# Mutating a minibinder against a Synergistota thioredoxin family protein

The starting design is a helical minibinder of 64 residues, modelled against a thioredoxin family protein from Synergistota. All structures and effects here are predictions, with no binding measurements behind them.

Target sequence: MNEREEAETVIDWTQGYSYEKYVAKGYGEEQDRQRRVDGRTIFSEAFLSAVRAVEKPVRLIAFAEVYCPDSVVAMPFVKKMAELNDRIHLAILPREHHVEELEAATGVARIPTFLFLDEEGVVRGKYVELPEELRQRIRESDSEERSMVVLEYRRGKHNALIEKDLIACLASF

Starting design: MYEEERVLEIFKRFLKENGIPITREAVREAYKKLLKADPEFKELVEDEYDDVGFAGGFLYYRLQ

Predicted structure:
Amino acid sequence: MNEREEAETVIDWTQGYSYEKYVAKGYGEEQDRQRRVDGRTIFSEAFLSAVRAVEKPVRLIAFAEVYCPDSVVAMPFVKKMAELNDRIHLAILPREHHVEELEAATGVARIPTFLFLDEEGVVRGKYVELPEELRQRIRESDSEERSMVVLEYRRGKHNALIEKDLIACLASF
Amino acid sequence: MYEEERVLEIFKRFLKENGIPITREAVREAYKKLLKADPEFKELVEDEYDDVGFAGGFLYYRLQ
Repeated sequence: MNEREEAETVIDWTQGYSYEKYVAKGYGEEQDRQRRVDGRTIFSEAFLSAVRAVEKPVRLIAFAEVYCPDSVVAMPFVKKMAELNDRIHLAILPREHHVEELEAATGVARIPTFLFLDEEGVVRGKYVELPEELRQRIRESDSEERSMVVLEYRRGKHNALIEKDLIACLASF
Repeated sequence: MYEEERVLEIFKRFLKENGIPITREAVREAYKKLLKADPEFKELVEDEYDDVGFAGGFLYYRLQ
């Protein structure tokens, strides 16, 4: 129908980092925290099953920084996707030097951001910063309640909401 | 009143008052210095973050 509606965000994911190289870019305390969160992150069977069921190639681009606590909580999930299914190819780019690309793709330069591209480079799913259900709770909360919800999220108490949104991204394939 | 915005405001003021540039190394060092020098700042960070040692990098992110 509309041939001029572009998947026009051009992101050179070929220069992306592996997960190991991404973590190594952090200061020692940042690497330590990521490793602790990696080691204690538990994946639901619903998430694991959804990841394993993907049959089409997925280019998964993660914009993240090791010093961002929201990135720290969510990154184990995209790492796990790529580990479980060799059709899912993870490339990690820093937010630094990619602000314009993030703004073009999502309207904001927030991290973590996960873009799920098909073989033609068309974005089929987006995860931007926080799970959608969590964003709604934050919008409905006063400042004190909001701080508590965000702290709980960063402690891993709402990982099910991360999984829900990532499963939804995969459903487009 | 334990919002990230309050912690960030206090930290921004510290950076400005001391002429500290917004670079990753300078911010990291300033954060460690302020934590050591200001018990009230440290208490605010402890209330807002689960890892006081980690929070300095996040403050740098917020300054971007």

The binder's fourth helix lays Phe54, Phe58, Tyr60 and Tyr61 around the target's Tyr67, Cys68 and Pro69. From its second helix, Arg24 and Arg28 pair with target Glu30 and Glu29. Its loop residues Asp50 and Asp51 meet target Arg33, with Asp51 also reaching Arg36, while Glu4 in its first helix pairs with target Arg154.

All mutations are in the binder, and each candidate is built from and compared with the best design so far.

## Glu3 to Asp and Gly57 to Asn

Loop residue Glu3 grazes target Ser143 and Ser147, and Gly57 in the fourth helix grazes target Glu30 and Tyr67. The candidate is predicted to bind more weakly and is dropped. It cannot be placed reliably. Asparagine may crowd a space that glycine fits, but neither mutation is tested alone.

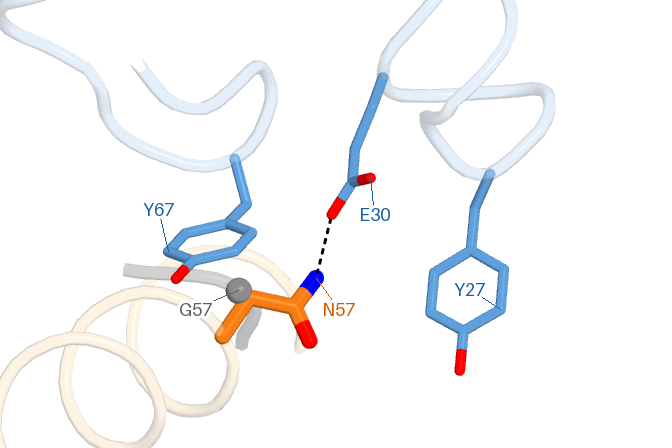
Gly57 to Asn, with the old residue gray, the new one orange, and target Tyr27, Glu30 and Tyr67 blue. In every panel, a dashed line is a polar contact in that particular model; a bond that most other predictions lack is treated as absent in the text.

## Asp47 to Ile and Phe58 to Arg

Asp47 in the third helix brushes target Leu151. Phe58 rests against target Cys68, Pro69 and Arg154 and shares a backbone hydrogen bond with Tyr67. Predicted affinity decreases sharply, so the starting design stays. No dependable placement emerges, though an arginine near target Arg154 could be repelled.

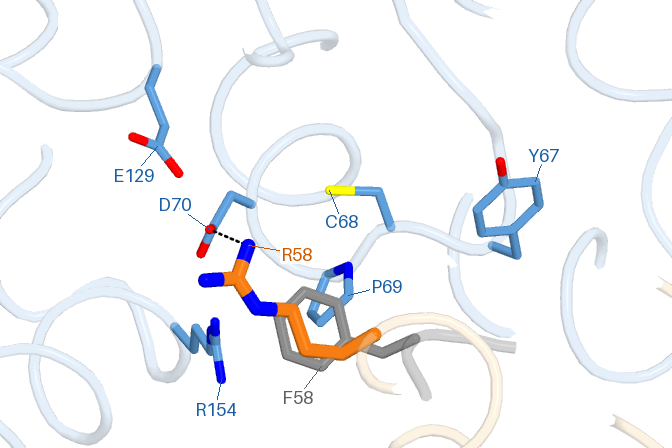
Phe58 to Arg beside target Tyr67, Cys68, Pro69 and Arg154.

## Asp47 to Lys and Phe54 to Thr

Asp47 lies at the edge of target Leu151, while Phe54 spans target Glu30, Arg33, Tyr67, Cys68, Pro69 and Val72. This candidate is predicted to bind more tightly, and both mutations carry forward.

Lys47 remains peripheral. Thr54 sits against target Glu29, Glu30 and Arg33 and hydrogen-bonds to Arg33, while binder Asp50 and Asp51 settle against target Arg154 and Arg33, respectively. A small hydroxyl side chain may suit this charged patch better than a ring, although Lys47 could contribute.

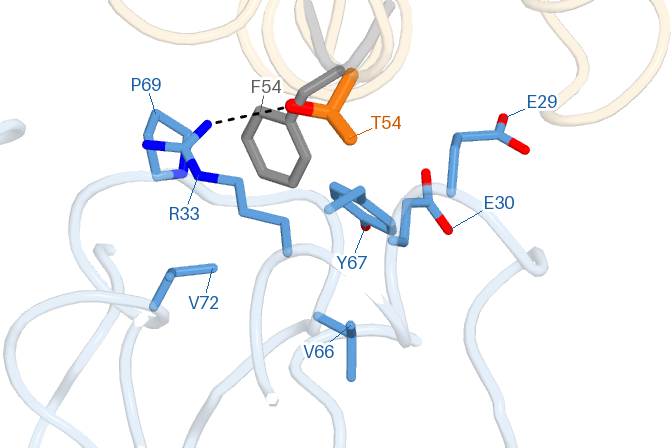
Phe54 to Thr among target Glu29, Glu30, Arg33, Tyr67 and Pro69.

## Glu48 to Asn

Glu48, in the third helix, skims target Ser147 and Leu151. Predicted affinity is essentially unchanged, and the mutation is not kept. Asn48 still skims Leu151, and binder Asp51 loses its salt bridge to target Arg33. The charge at position 48 seems to matter little here.

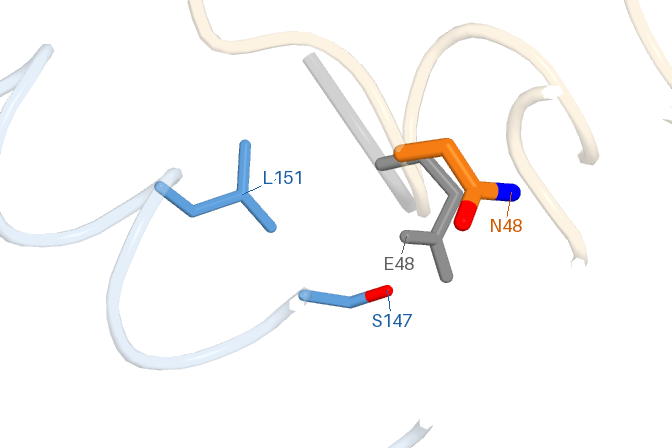
Glu48 to Asn near target Ser147 and Leu151.

## Glu48 to Arg and Tyr60 to Ala

Glu48 has only light contact with target Ser147 and Leu151, whereas Tyr60 leans on target Tyr67. Predicted affinity decreases, and the pair is dropped.

Arg48 brushes target Leu151 and Arg154, and Ala60 holds no lasting contact. Binder Arg24, Phe58 and Tyr61 also lose some packing, suggesting that the Tyr60 ring supports the surrounding interface. Arg48 may share responsibility.

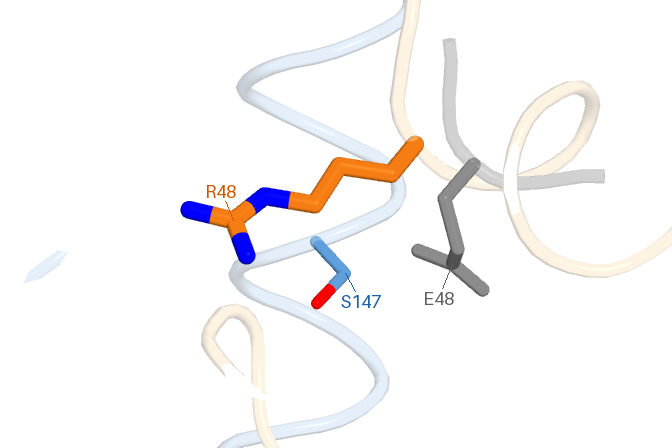
Glu48 to Arg near target Ser147.

## Tyr2 to His and Asp50 to Leu

Loop residue Tyr2 grazes target Ser147. Asp50 pairs with target Arg33 and lies against Arg154. The result is predicted to bind more weakly and is set aside.

His2 hydrogen-bonds to target Ser143 and Ser147, and Leu50 meets target Leu151, Arg154 and Arg155. However, Arg33 loses its salt bridges to binder positions 50 and 51, which may outweigh the new contacts.

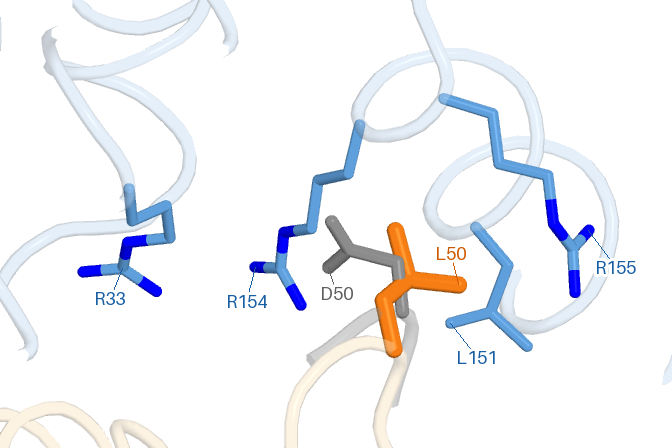
Asp50 to Leu among target Arg33, Leu151, Arg154 and Arg155.

## Glu25 to Val and Thr54 to Glu

Glu25 in the second helix just reaches target Tyr27, and Thr54 contacts target Glu29, Glu30 and Arg33. A large decrease in predicted affinity rules out this pair. Its placement is uncertain, but Glu54 would plausibly be repelled by the two target glutamates.

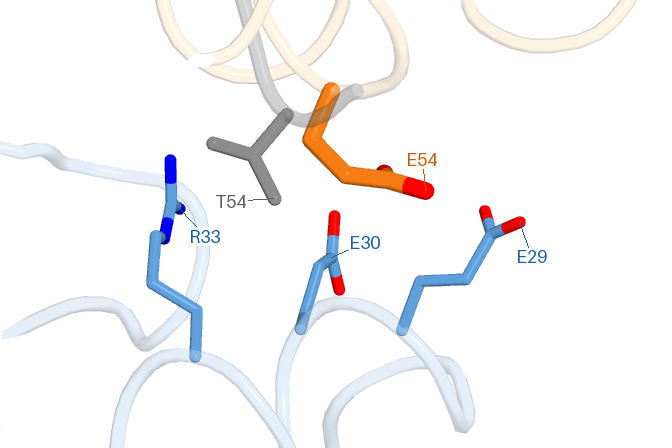
Thr54 to Glu beside target Glu29, Glu30 and Arg33.

## Tyr2 to Trp and Thr54 to Trp

Tyr2 skims target Ser147, while Thr54 hydrogen-bonds to target Arg33 beside Glu29 and Glu30. The candidate is predicted to bind much more weakly and is discarded.

Trp2 finds no stable partner, and Trp54 lies against target Arg33, Pro69 and Val72. Binder Glu4 loses its salt bridge, and Asp50 switches from target Arg33 to Arg155. Bulk at position 54 may be shifting the binder.

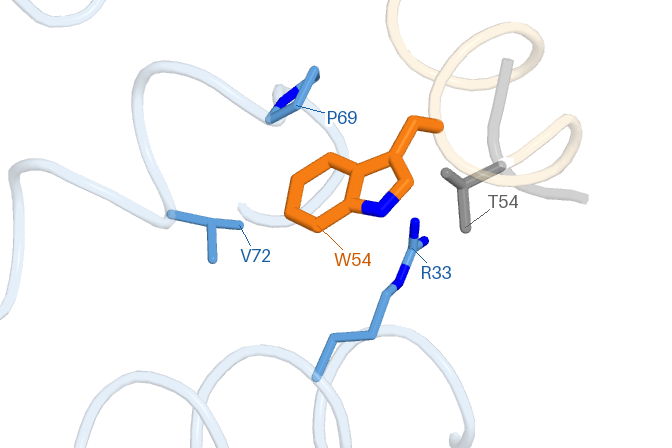
Thr54 to Trp with target Arg33, Pro69 and Val72, the old binder overlaid on the new pose.

## Arg24 to Ala

Arg24 lies against target Tyr27 and Tyr67 and forms a salt bridge with Glu30. Predicted affinity decreases, so arginine stays. Ala24 keeps only the Tyr27 contact. Binder Arg28 moves from target Glu29 to Glu30, apparently without making up for the missing reach and charge.

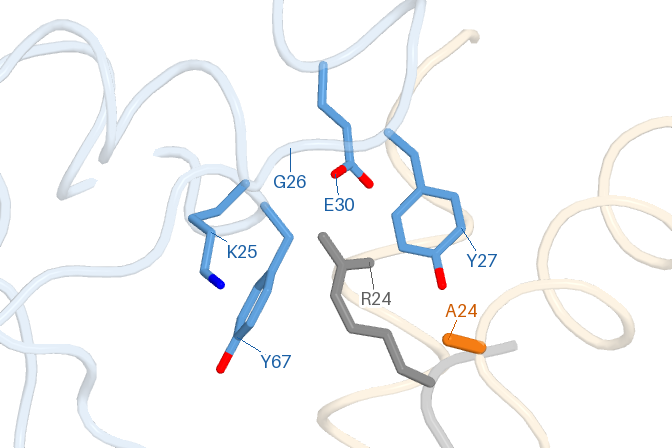
Arg24 to Ala beside target Tyr27, Glu30 and Tyr67.

## Arg24 to Glu

This mutation reverses the charge that pairs with target Glu30 beside Tyr27 and Tyr67. The candidate is predicted to bind far more weakly and is dropped. There is no reliable structure, but repulsion from Glu30 would explain a greater cost than with alanine.

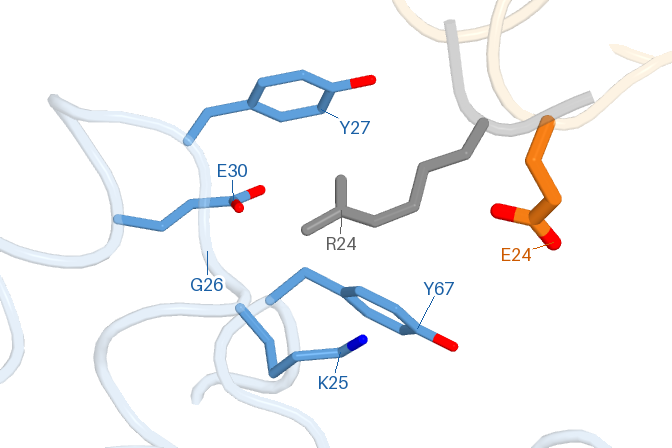
Arg24 to Glu, overlaid on the earlier pose, with target Tyr27, Glu30 and Tyr67.

## Glu4 to Trp

Glu4 forms a salt bridge with target Arg154. With tryptophan, predicted affinity increases, making this the best design so far. Trp4 has no persistent target contact, but binder Tyr49 gains a hydrogen bond to target Arg33 and packing against Pro69. The benefit may be indirect, since the contacts at position 4 do not explain it.

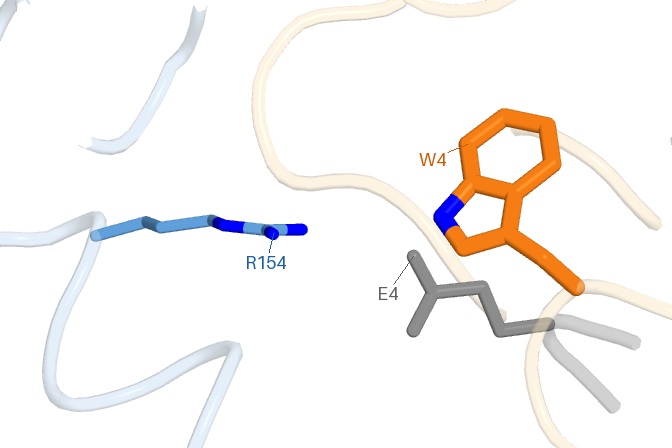
Glu4 to Trp near target Arg154.

## Glu48 to Asn and Phe58 to Ala

Glu48 now hydrogen-bonds to target Ser147, and Phe58 rests on target Pro69 and Arg154. The candidate is predicted to bind more tightly, and both mutations are kept.

Asn48 grazes target Leu151. Ala58 retains the Pro69 contact and makes a backbone hydrogen bond with target Tyr67, although binder Asp50 and Asp51 lose their salt bridges to target Arg33. Asn48 alone made little difference earlier, which points tentatively to alanine letting the helix sit more comfortably.

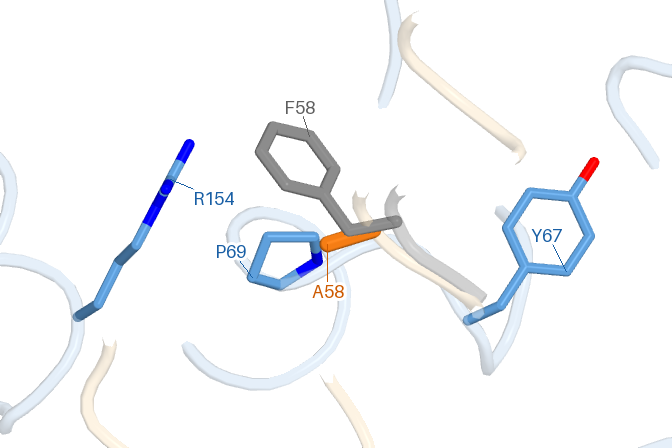
Phe58 to Ala beside target Tyr67, Pro69 and Arg154.

## Arg24 to Lys

Arg24 still contacts target Tyr27, Tyr67 and Glu30. Predicted affinity decreases steeply with lysine, and arginine is retained. The complex cannot be modelled with confidence. Positive charge alone seems insufficient, perhaps because arginine's flat guanidinium group can lie against tyrosines while bonding to glutamate.

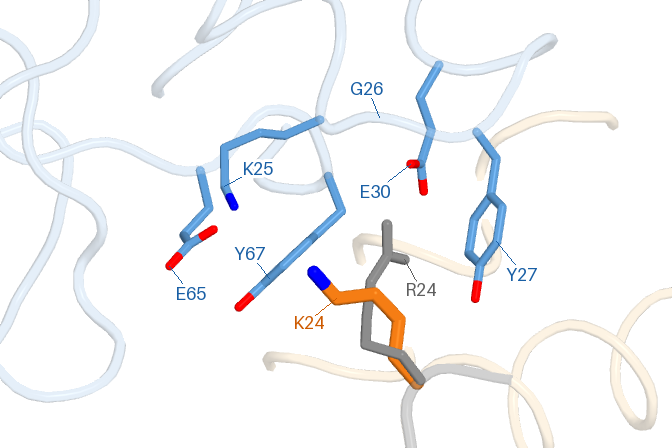
Arg24 to Lys, overlaid on the earlier pose, with target Tyr27, Glu30 and Tyr67.

## Trp4 to Glu and Lys47 to Glu

Trp4 lightly touches target Ser147, as Lys47 does target Leu151. Predicted affinity increases, and this becomes the best design so far.

The restored Glu4 pairs with target Arg154 and makes a backbone hydrogen bond to Ser147, while Glu47 stays peripheral. Binder Tyr2 gains contact with target Met148, and Tyr49 loses its hold on target Arg33 and Pro69. Extra negative charge may suit this arginine-bearing target helix, but tryptophan was favored earlier, so the preference at position 4 seems to depend on context.

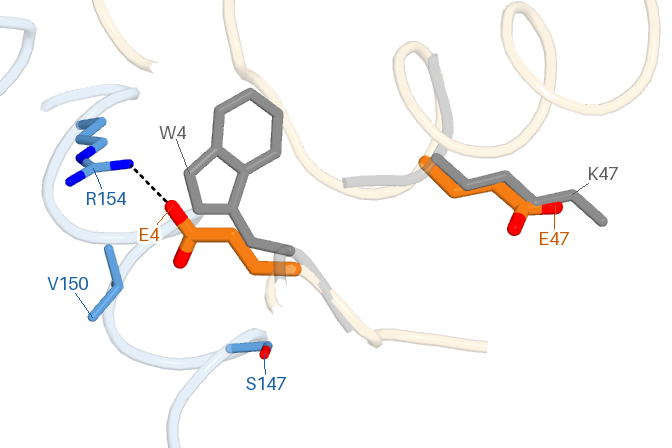
Trp4 to Glu and Lys47 to Glu with target Ser147, Val150 and Arg154.

## Glu25 to Ser and Tyr49 to Val

Glu25 skims target Tyr27, and loop residue Tyr49 skims target Leu151, Arg154 and Arg155. This candidate is predicted to bind more weakly and is not kept. Both new residues remain marginal, yet binder Tyr2 loses its packing against target Ser147, Met148 and Leu151. The local contacts offer no clear cause.

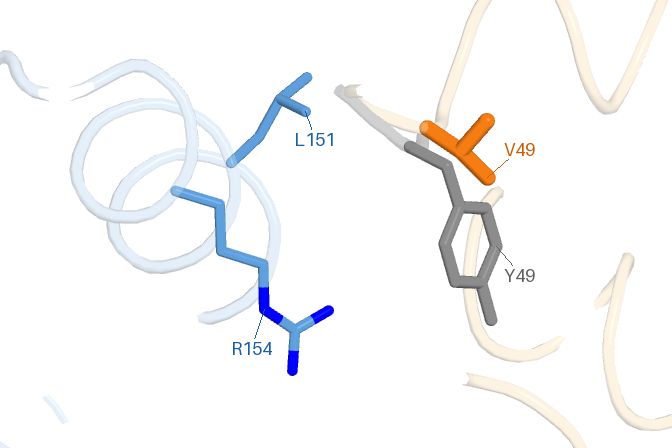
Tyr49 to Val near target Leu151 and Arg154.

## Glu4 to Trp and Thr54 to Asp

Glu4 bonds to target Ser147 and Arg154, and Thr54 nestles against target Glu29, Glu30 and Arg33. Predicted affinity decreases greatly, so neither mutation carries forward.

Trp4 merely brushes Ser147, and binder Tyr2 loses its packing. Asp54 forms a salt bridge with Arg33 but no longer rests against the glutamates. Since Trp4 was once favorable, an acid beside those glutamates is the likelier cause, though it is not isolated.

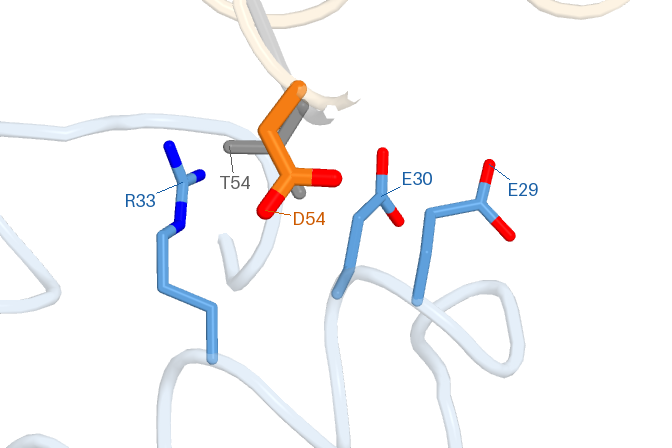
Thr54 to Asp beside target Glu29, Glu30 and Arg33.

## The final design

The best design overall carries Asp47 to Glu, Glu48 to Asn, Phe54 to Thr and Phe58 to Ala. It is predicted to bind far more tightly than the start, with a confidently modelled interface.

Final sequence: MYEEERVLEIFKRFLKENGIPITREAVREAYKKLLKADPEFKELVEENYDDVGTAGGALYYRLQ

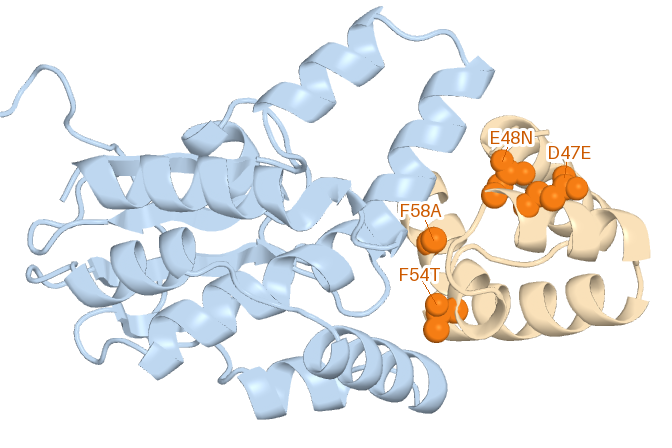
The final complex, with the target pale blue, the binder pale orange and side chains that differ from the start as orange spheres.

## What this target wants from a binder

The predictions favor arginine at binder position 24, against target Tyr27, Glu30 and Tyr67, over alanine, glutamate or even lysine. In the fourth helix, where the evidence comes from paired mutations, they favor a small, neutral hydrogen-bonding residue at 54, alanine at 58 and tyrosine at 60. Binder Tyr61, Arg28 and Asp51 also carry the modelled interface, though none is varied.

Acids at binder positions 4 and 50 meet target Arg154 and Arg33, with position 4 sensitive to context, and Tyr2 covers target Ser147, Met148 and Leu151. The predictions argue against acidic or bulky residues at 54, arginine at 58 and leucine at 50, even where these offer new contacts.